Q: The target is a bacterial DUF559 domain-containing protein: MRDLHSRRLVPRARELRGAMTPAERRLWFDLLRSHPVRFRRQVPLLGFILDFYAPSARVCVEVDGASHDSPDAVAYDAERSRGLAGAGIRVLRVRNVEVMRNLPGVAALIESSLRE

The starting antibody Fv is: VH: EVQLVQSGAEVKKPGSSVKVSCKASGGTFIWRDISWVRQAPGQGLEWMGGIDPGYGETNYAQKFQGRVTITADESTSTAYMELSSLRSEDTAVYYCARLGFITEDQKFSWGQGTLVTVSS VL: NFMLTQPHSVSESPGKTVTISCTRSSGDIEDLYVYWYQQRPGSAPTTVIYRNTNRQSGVPDRFSGSIDSSSNSASLTISGLKTEDEADYYCQSIDHDLEAEVFGGGTKLTVL

In silico complex, binder last:
């Protein structure tokens, strides 16, 4: 069961920062860490843990893997998207394969979102 | 254009420490990952470690773990590298560098280098 | 973790083309961004290529970068060689698992 109550997420955010996937590591080290707009990784916010978040731009970048195939994962993502949208946070979802095989395309997408 | 300007050459005795500074000047300083890279005479480039000034996170090459300390002061746009327990094989030119580049208005920069000579 | 292996030296005549290789020892070169630096004697390195193929501002278009998956390598190609191109060239990337920068051993280019 995904925990929909936010108070349990803070300890897990610390754990997840230590356990980034290869795609998340590539996105961070090859693109976001050095970005002129400041991103943070594994950010607890609004009861969720955001993969990468830029407070100044209110943009969140998420790396989605194949684990989003179950009905429970789909429902959790929908609730998360509604919560973040309600707070004025734009969520940019990128697939694992795009990060690994088309990082320039991912970079362009992020730049487009930041220019809004 | 942003320039990285390093402190001057130093001559040190074995067993002492050296602290080299790297100041961003000219143009808009955007705090970014700063790496320290050294080059012994006639040798290649060797990464020592780096710091993200905005987050204070450091990563060190295993070879230098325990002897190197990298810090930054955002208020002065300056990064520092301190190497302790100096030996003659630490004689090298030490560079600070911004090794990542993401956008067209964020350019790669290398400092001019700081010669550190360790002699008895 | 991995190493980046470069030839120790290469040479070629003015006007000709040279290619400097940078081979990843383990893991796929496609999973990395590769950077290239030029260092003339007595000078600090300068960036030539970033993110595999992009030329740094001010670098002549006769410099180009490429990736070859079949040989698991990146390459720096310099066409129309000039004597001013004589320098040491380094490739570099990031080991995402170690969170560390990795430099190749460097290649001395001689223009004869």
């Amino acid at each position: 069961m995904r925990d929909l109550h936010s108070r349990r997420l803070v300890p897990r955010a610390r754990e997840l920062r230590g356990a980034m996937t290869p795609a998340e590591r590539r996105l961070w080290f090859d693109l976001l860490r050095s970005h002129p707009v400041r991103f943070r990784r594994q950010v607890p916010l609004l009861g969720f843990i955001l993969d990468f978040y830029a407070p100044s731009a209110r943009v969140c970048v998420e790396v989605d893997g194949a684990s989003h195939d179950s009905p429970d994962a789909v429902a959790y993502d929908a609730e998360r998207s509604r919560g973040l949208a309600g707070a004025g946070i734009r969520v940019l979802r990128v697939r694992n394969v795009e990060v690994m095989r088309n990082l320039p395309g991912v970079a362009a997408l992020i730049e487009s979102s930041l220019r809004e | 254009e942003v320039q990285l300007v390093q402190s001057g050459a130093e001559v040190k005795k074995p067993g002492s420490s050296v602290k080299v500074s790297c100041k961003a000047s000219g143009g808009t300083f955007i705090w970014r990952d700063i790496s320290w890279v050294r080059q012994a005479p006639g040798q290649g480039l060797e990464w020592m470690g780096g710091i993200d000034p905005g987050y204070g996170e450091t990563n060190y090459a295993q070879k230098f773990q325990g002897r190197v300390t990298i810090t930054a002061d955002e208020s002065t746009s300056t990064a520092y590298m301190e190497l302790s327990s100096l030996r003659s094989e630490d004689t090298a030119v030490y560079y600070c560098a911004r090794l990542g580049f993401i956008t067209e208005d964020q350019k790669f920069s290398w400092g001019q280098g700081t010669l550190v000579t360790v002699s008895s | 973790n991995f190493m980046l292996t470069q030839p120790h030296s290469v040479s070629e005549s003015p006007g000709k083309t040279v290619t400097i290789s940078c081979t990843r020892s383990s893991g796929d070169i496609e999973d990395l961004y590769v950077y290239w630096y030029q260092q003339r004697p007595g000078s600090a390195p300068t960036t030539v290529i970033y993110r595999n193929t992009n030329r740094q501002s001010g670098v002549p278009d006769r410099f180009s970068g490429s990736i070859d998956s079949s040989s698991n390598s990146a390459s720096l190609t310099i066409s129309g060689l000039k004597t001013e191109d004589e320098a040491d060239y380094y490739c570099q990337s990031i080991d995402h698992d170690l969170e560390a920068e990795v430099f190749g051993g460097g290649t001395k280019l001689t223009v004869l």

Where does it sit?

A: It covers an arginine-rich surface that includes target helix residues R25, R26, F29, D30 and L103 and the loop from R33 to R41. Numbering is sequential along each chain, including VH and VL. All structures and outcomes here are computed, and none is measured.

Q: With the start as the reference, what does VL Y33N do?

A: Predicted affinity decreases sharply. The CDR-L1 tyrosine lies against target D30 and L103, and a small, polar asparagine probably cannot cover that surface. The variant cannot be placed reliably, so its contacts are unknown.

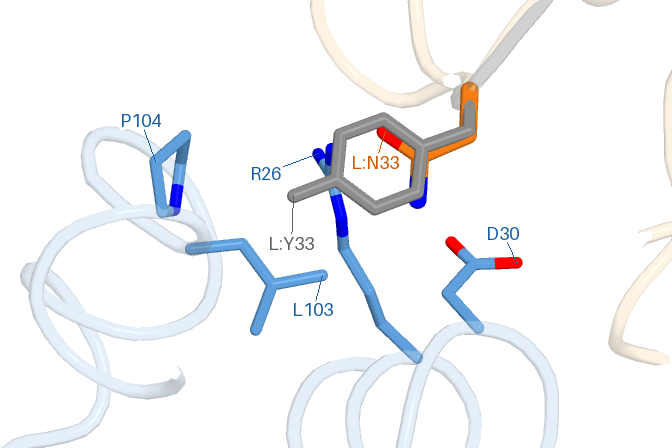
VL Y33N overlaid on the earlier pose near target R26, D30, L103 and P104, with the old side chain gray, the new one orange and target residues blue. In every panel, a dashed line is a polar contact in that particular model; only those that persist from model to model count as bonds in the text.

Q: And VL I94Q?

A: It brings a large predicted loss. This CDR-L3 isoleucine rests against target F29, while the glutamine variant has no dependable pose. A polar amide is presumably a poor partner for the phenyl ring.

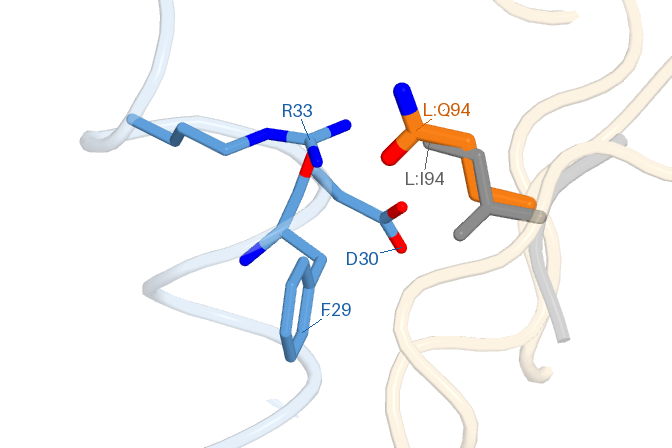
VL I94Q overlaid on the earlier pose near target F29, D30 and R33.

Q: What about VH Y55D?

A: The modelled interface improves, and this becomes the reference. The CDR-H2 tyrosine lies against target R38 and R40, whereas aspartate only grazes target R17. VH P53 gains contact with target R33, and VH R32 loses contact with target S34. A negative charge may suit these basic surroundings.

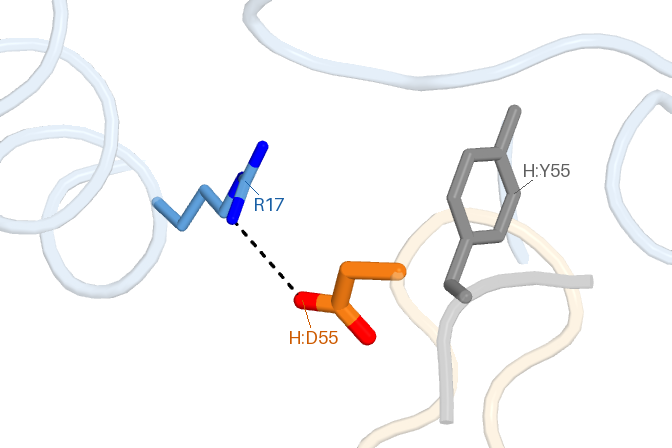
VH Y55D near target R17, with the old binder overlaid on the new pose.

Q: How does VH L99A fare with VL E30Q/Y33I?

A: Predicted binding is much weaker, with no trustworthy pose. In the reference, VH L99 skims target S34, the VL E30 backbone hydrogen-bonds to target R26, and VL Y33 covers target D30 and L103. Losing the tyrosine is a plausible cause, given VL Y33N, but this trial cannot separate the edits.

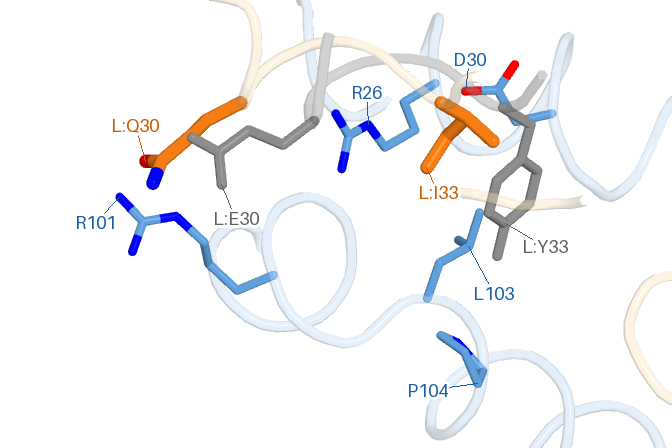
VL E30Q/Y33I with target R26, D30, R101, L103 and P104.

Q: What happens with VL E99D?

A: The modelled interaction gets far weaker. The CDR-L3 glutamate forms salt bridges with target R25 and R41. Aspartate keeps its contact with target F29 but pairs with target R33 instead. The charge is unchanged, so the shorter reach probably matters.

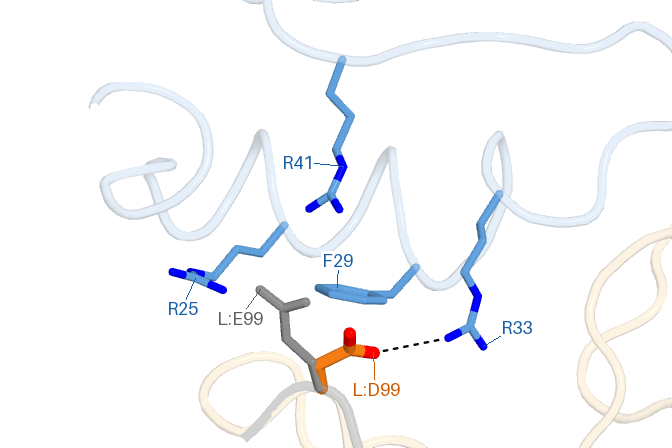
VL E99D with target R25, F29, R33 and R41.

Q: And VH D33A together with VL Y33M/E101Y?

A: Predicted affinity decreases. VH position 33 trades a hydrogen bond to target S34 for contact with target R33, while VL M33 still meets target D30 and L103. At VL 101, the salt bridge to target R33 becomes a hydrogen bond. VH D52 also loses its salt bridge to target R41, and VH P53 its contact with target R33. Reduced charge pairing may contribute, though no edit is isolated.

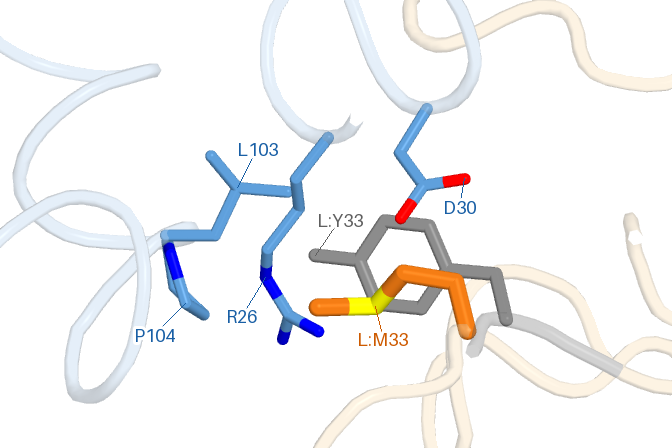
VL Y33M with target R26, D30, L103 and P104.

Q: What does VL L32K do?

A: The modelled interface deteriorates greatly. Both leucine and lysine only brush target R26 and D30, so the contacts do not explain it. Added positive charge near an arginine is one possibility.

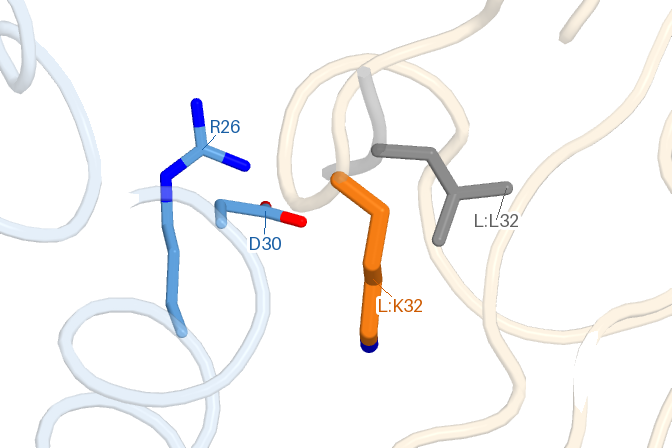
VL L32K with target R26 and D30.

Q: How about VL I94F?

A: This is a large predicted loss. Phenylalanine still touches target F29, but contacts shift elsewhere. Target R41 loses salt bridges to VH D52 and VL E99, while target R38 gains them with VH D52 and D55. Alongside VL I94Q, this suggests the position needs a particular size and shape as well as hydrophobicity.

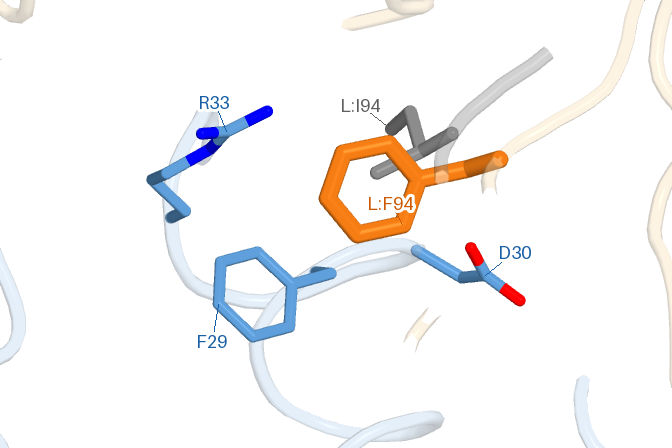
VL I94F with target F29, D30 and R33.

Q: What comes of VH G54S/F101S/I102A?

A: Predicted affinity increases, and all three edits join the reference. Where glycine makes only glancing contact, VH S54 sits against target W28 and R40 and hydrogen-bonds to target R40 and the R41 backbone. In CDR-H3, VH position 101 hardly reaches target S34 either way. VH A102 exchanges isoleucine's contacts with target H35 and P36 for contact with target L31 and a backbone hydrogen bond to target S34. Salt bridges also form from VH D52 and E57 to target R17 and R14, respectively. The added polar contacts may help, but no single edit can take the credit.

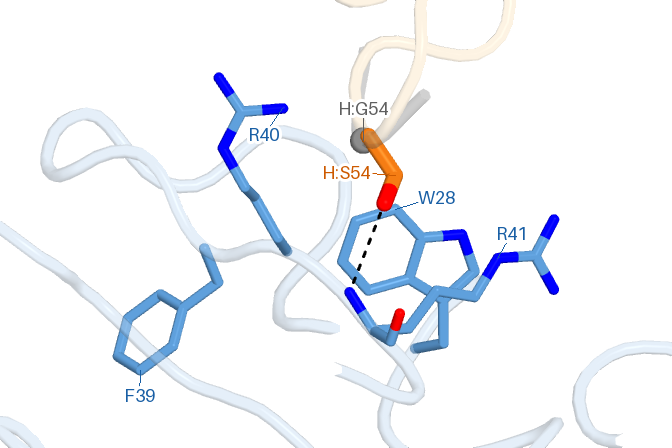
VH G54S with target W28, F39, R40 and R41.

Q: And VH R32L/D33Q/D55S?

A: Predicted binding is far weaker, and the variant's placement is uncertain. In the reference, VH R32 hydrogen-bonds to the target P36 backbone, VH D33 touches target S34, and VH D55 forms a salt bridge with target R17. Removing any of these charged side chains could be responsible.

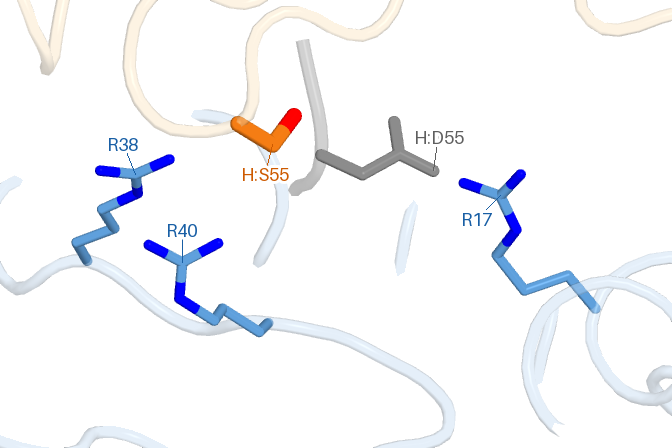
VH D55S overlaid on the earlier pose near target R17, R38 and R40.

Q: What is the effect of VL H96Y?

A: Predicted affinity is about level, so the reference keeps histidine. Both rings lie against target R25, R26 and F29 and hydrogen-bond to target D30. New hydrogen bonds from VL Y35 and R51 to target D30 may offset losses that include the salt bridge between VL E99 and target R25.

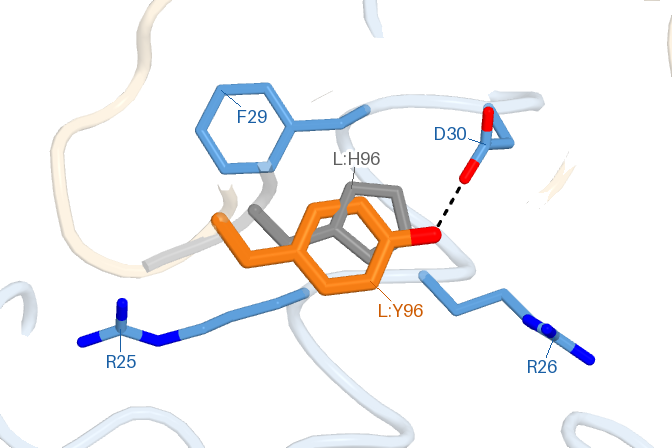
VL H96Y with target R25, R26, F29 and D30.

Q: What about VH P53T?

A: The modelled interface deteriorates. Proline nestles against target W28 and R33, and its backbone hydrogen-bonds to target R38, whereas threonine makes no lasting contact. Neighbouring VH D52 and S54 also lose polar contacts, so proline may be holding CDR-H2 in shape.

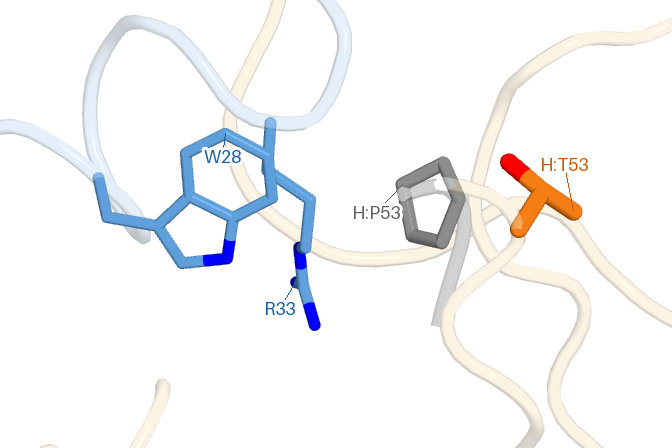
VH P53T with target W28 and R33.

Q: How does VH D33Y fare?

A: It gives a predicted gain and becomes the reference. The CDR-H1 aspartate touches target S34, while tyrosine lies against target R33. Next door, VH R32 gains a hydrogen bond to the target R33 backbone and contacts with target S34 and H35. Aromatic rings pair well with arginine, and the closer fit to this loop may outweigh VH D52's lost salt bridges to target R17 and R41.

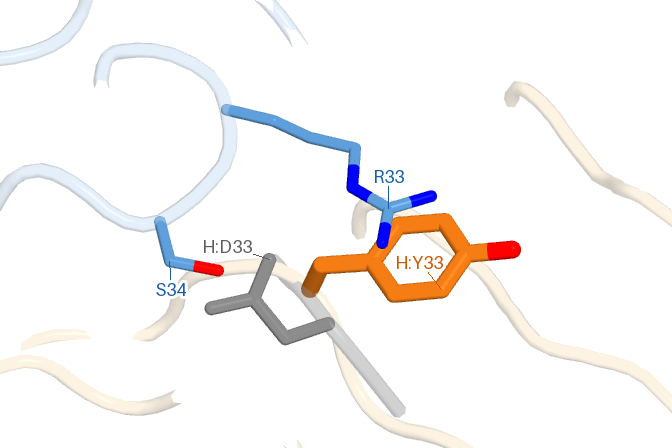
VH D33Y with target R33 and S34.

Q: And VL H96Q?

A: The modelled interaction gets much weaker, leaving no reliable pose. Histidine fits against target R25, R26 and F29 while hydrogen-bonding to target D30. Glutamine can also hydrogen-bond, so the tolerance for tyrosine suggests that a flat ring matters here.

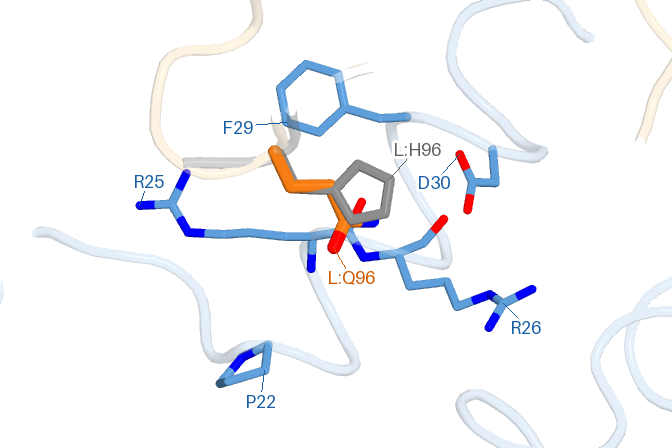
VL H96Q overlaid on the earlier pose near target P22, R25, R26, F29 and D30.

Q: Which design ranks highest overall?

A: The one carrying VH D33Y/G54S/Y55D/F101S/I102A, with VL unchanged. Its interface is confidently modelled, and predicted binding is far stronger than at the start. Its sequence is: VH: EVQLVQSGAEVKKPGSSVKVSCKASGGTFIWRYISWVRQAPGQGLEWMGGIDPSDGETNYAQKFQGRVTITADESTSTAYMELSSLRSEDTAVYYCARLGSATEDQKFSWGQGTLVTVSS VL: NFMLTQPHSVSESPGKTVTISCTRSSGDIEDLYVYWYQQRPGSAPTTVIYRNTNRQSGVPDRFSGSIDSSSNSASLTISGLKTEDEADYYCQSIDHDLEAEVFGGGTKLTVL

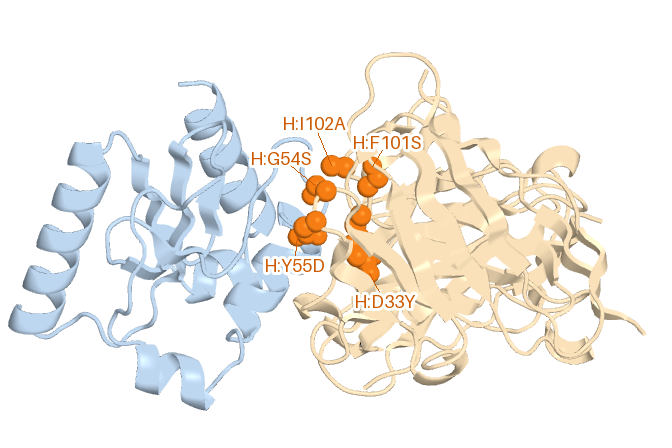
The whole final complex, with the target pale blue, the binder pale orange and side chains that differ from the start as orange spheres.

Q: What does this target want from a binder?

A: Against the helices, the predictions favor tyrosine at VL 33 over target D30 and L103, isoleucine at VL 94 beside target F29, and a hydrogen-bonding ring at VL 96. Glutamates at VL 99 and 101 reach target R25 and R33.

Along the target loop, they favor VH R32 bonding to the backbone, tyrosine at VH 33 against target R33, proline at VH 53, and aspartate over tyrosine at VH 55. VH D52 and S54 end up engaging target R38, though VH S54, S101 and A102 are supported only as a set.

The predictions disfavor a small polar residue at VL 33, a polar or bulkier one at VL 94, losing the ring at VL 96, shortening the acid at VL 99, and lysine at VL 32.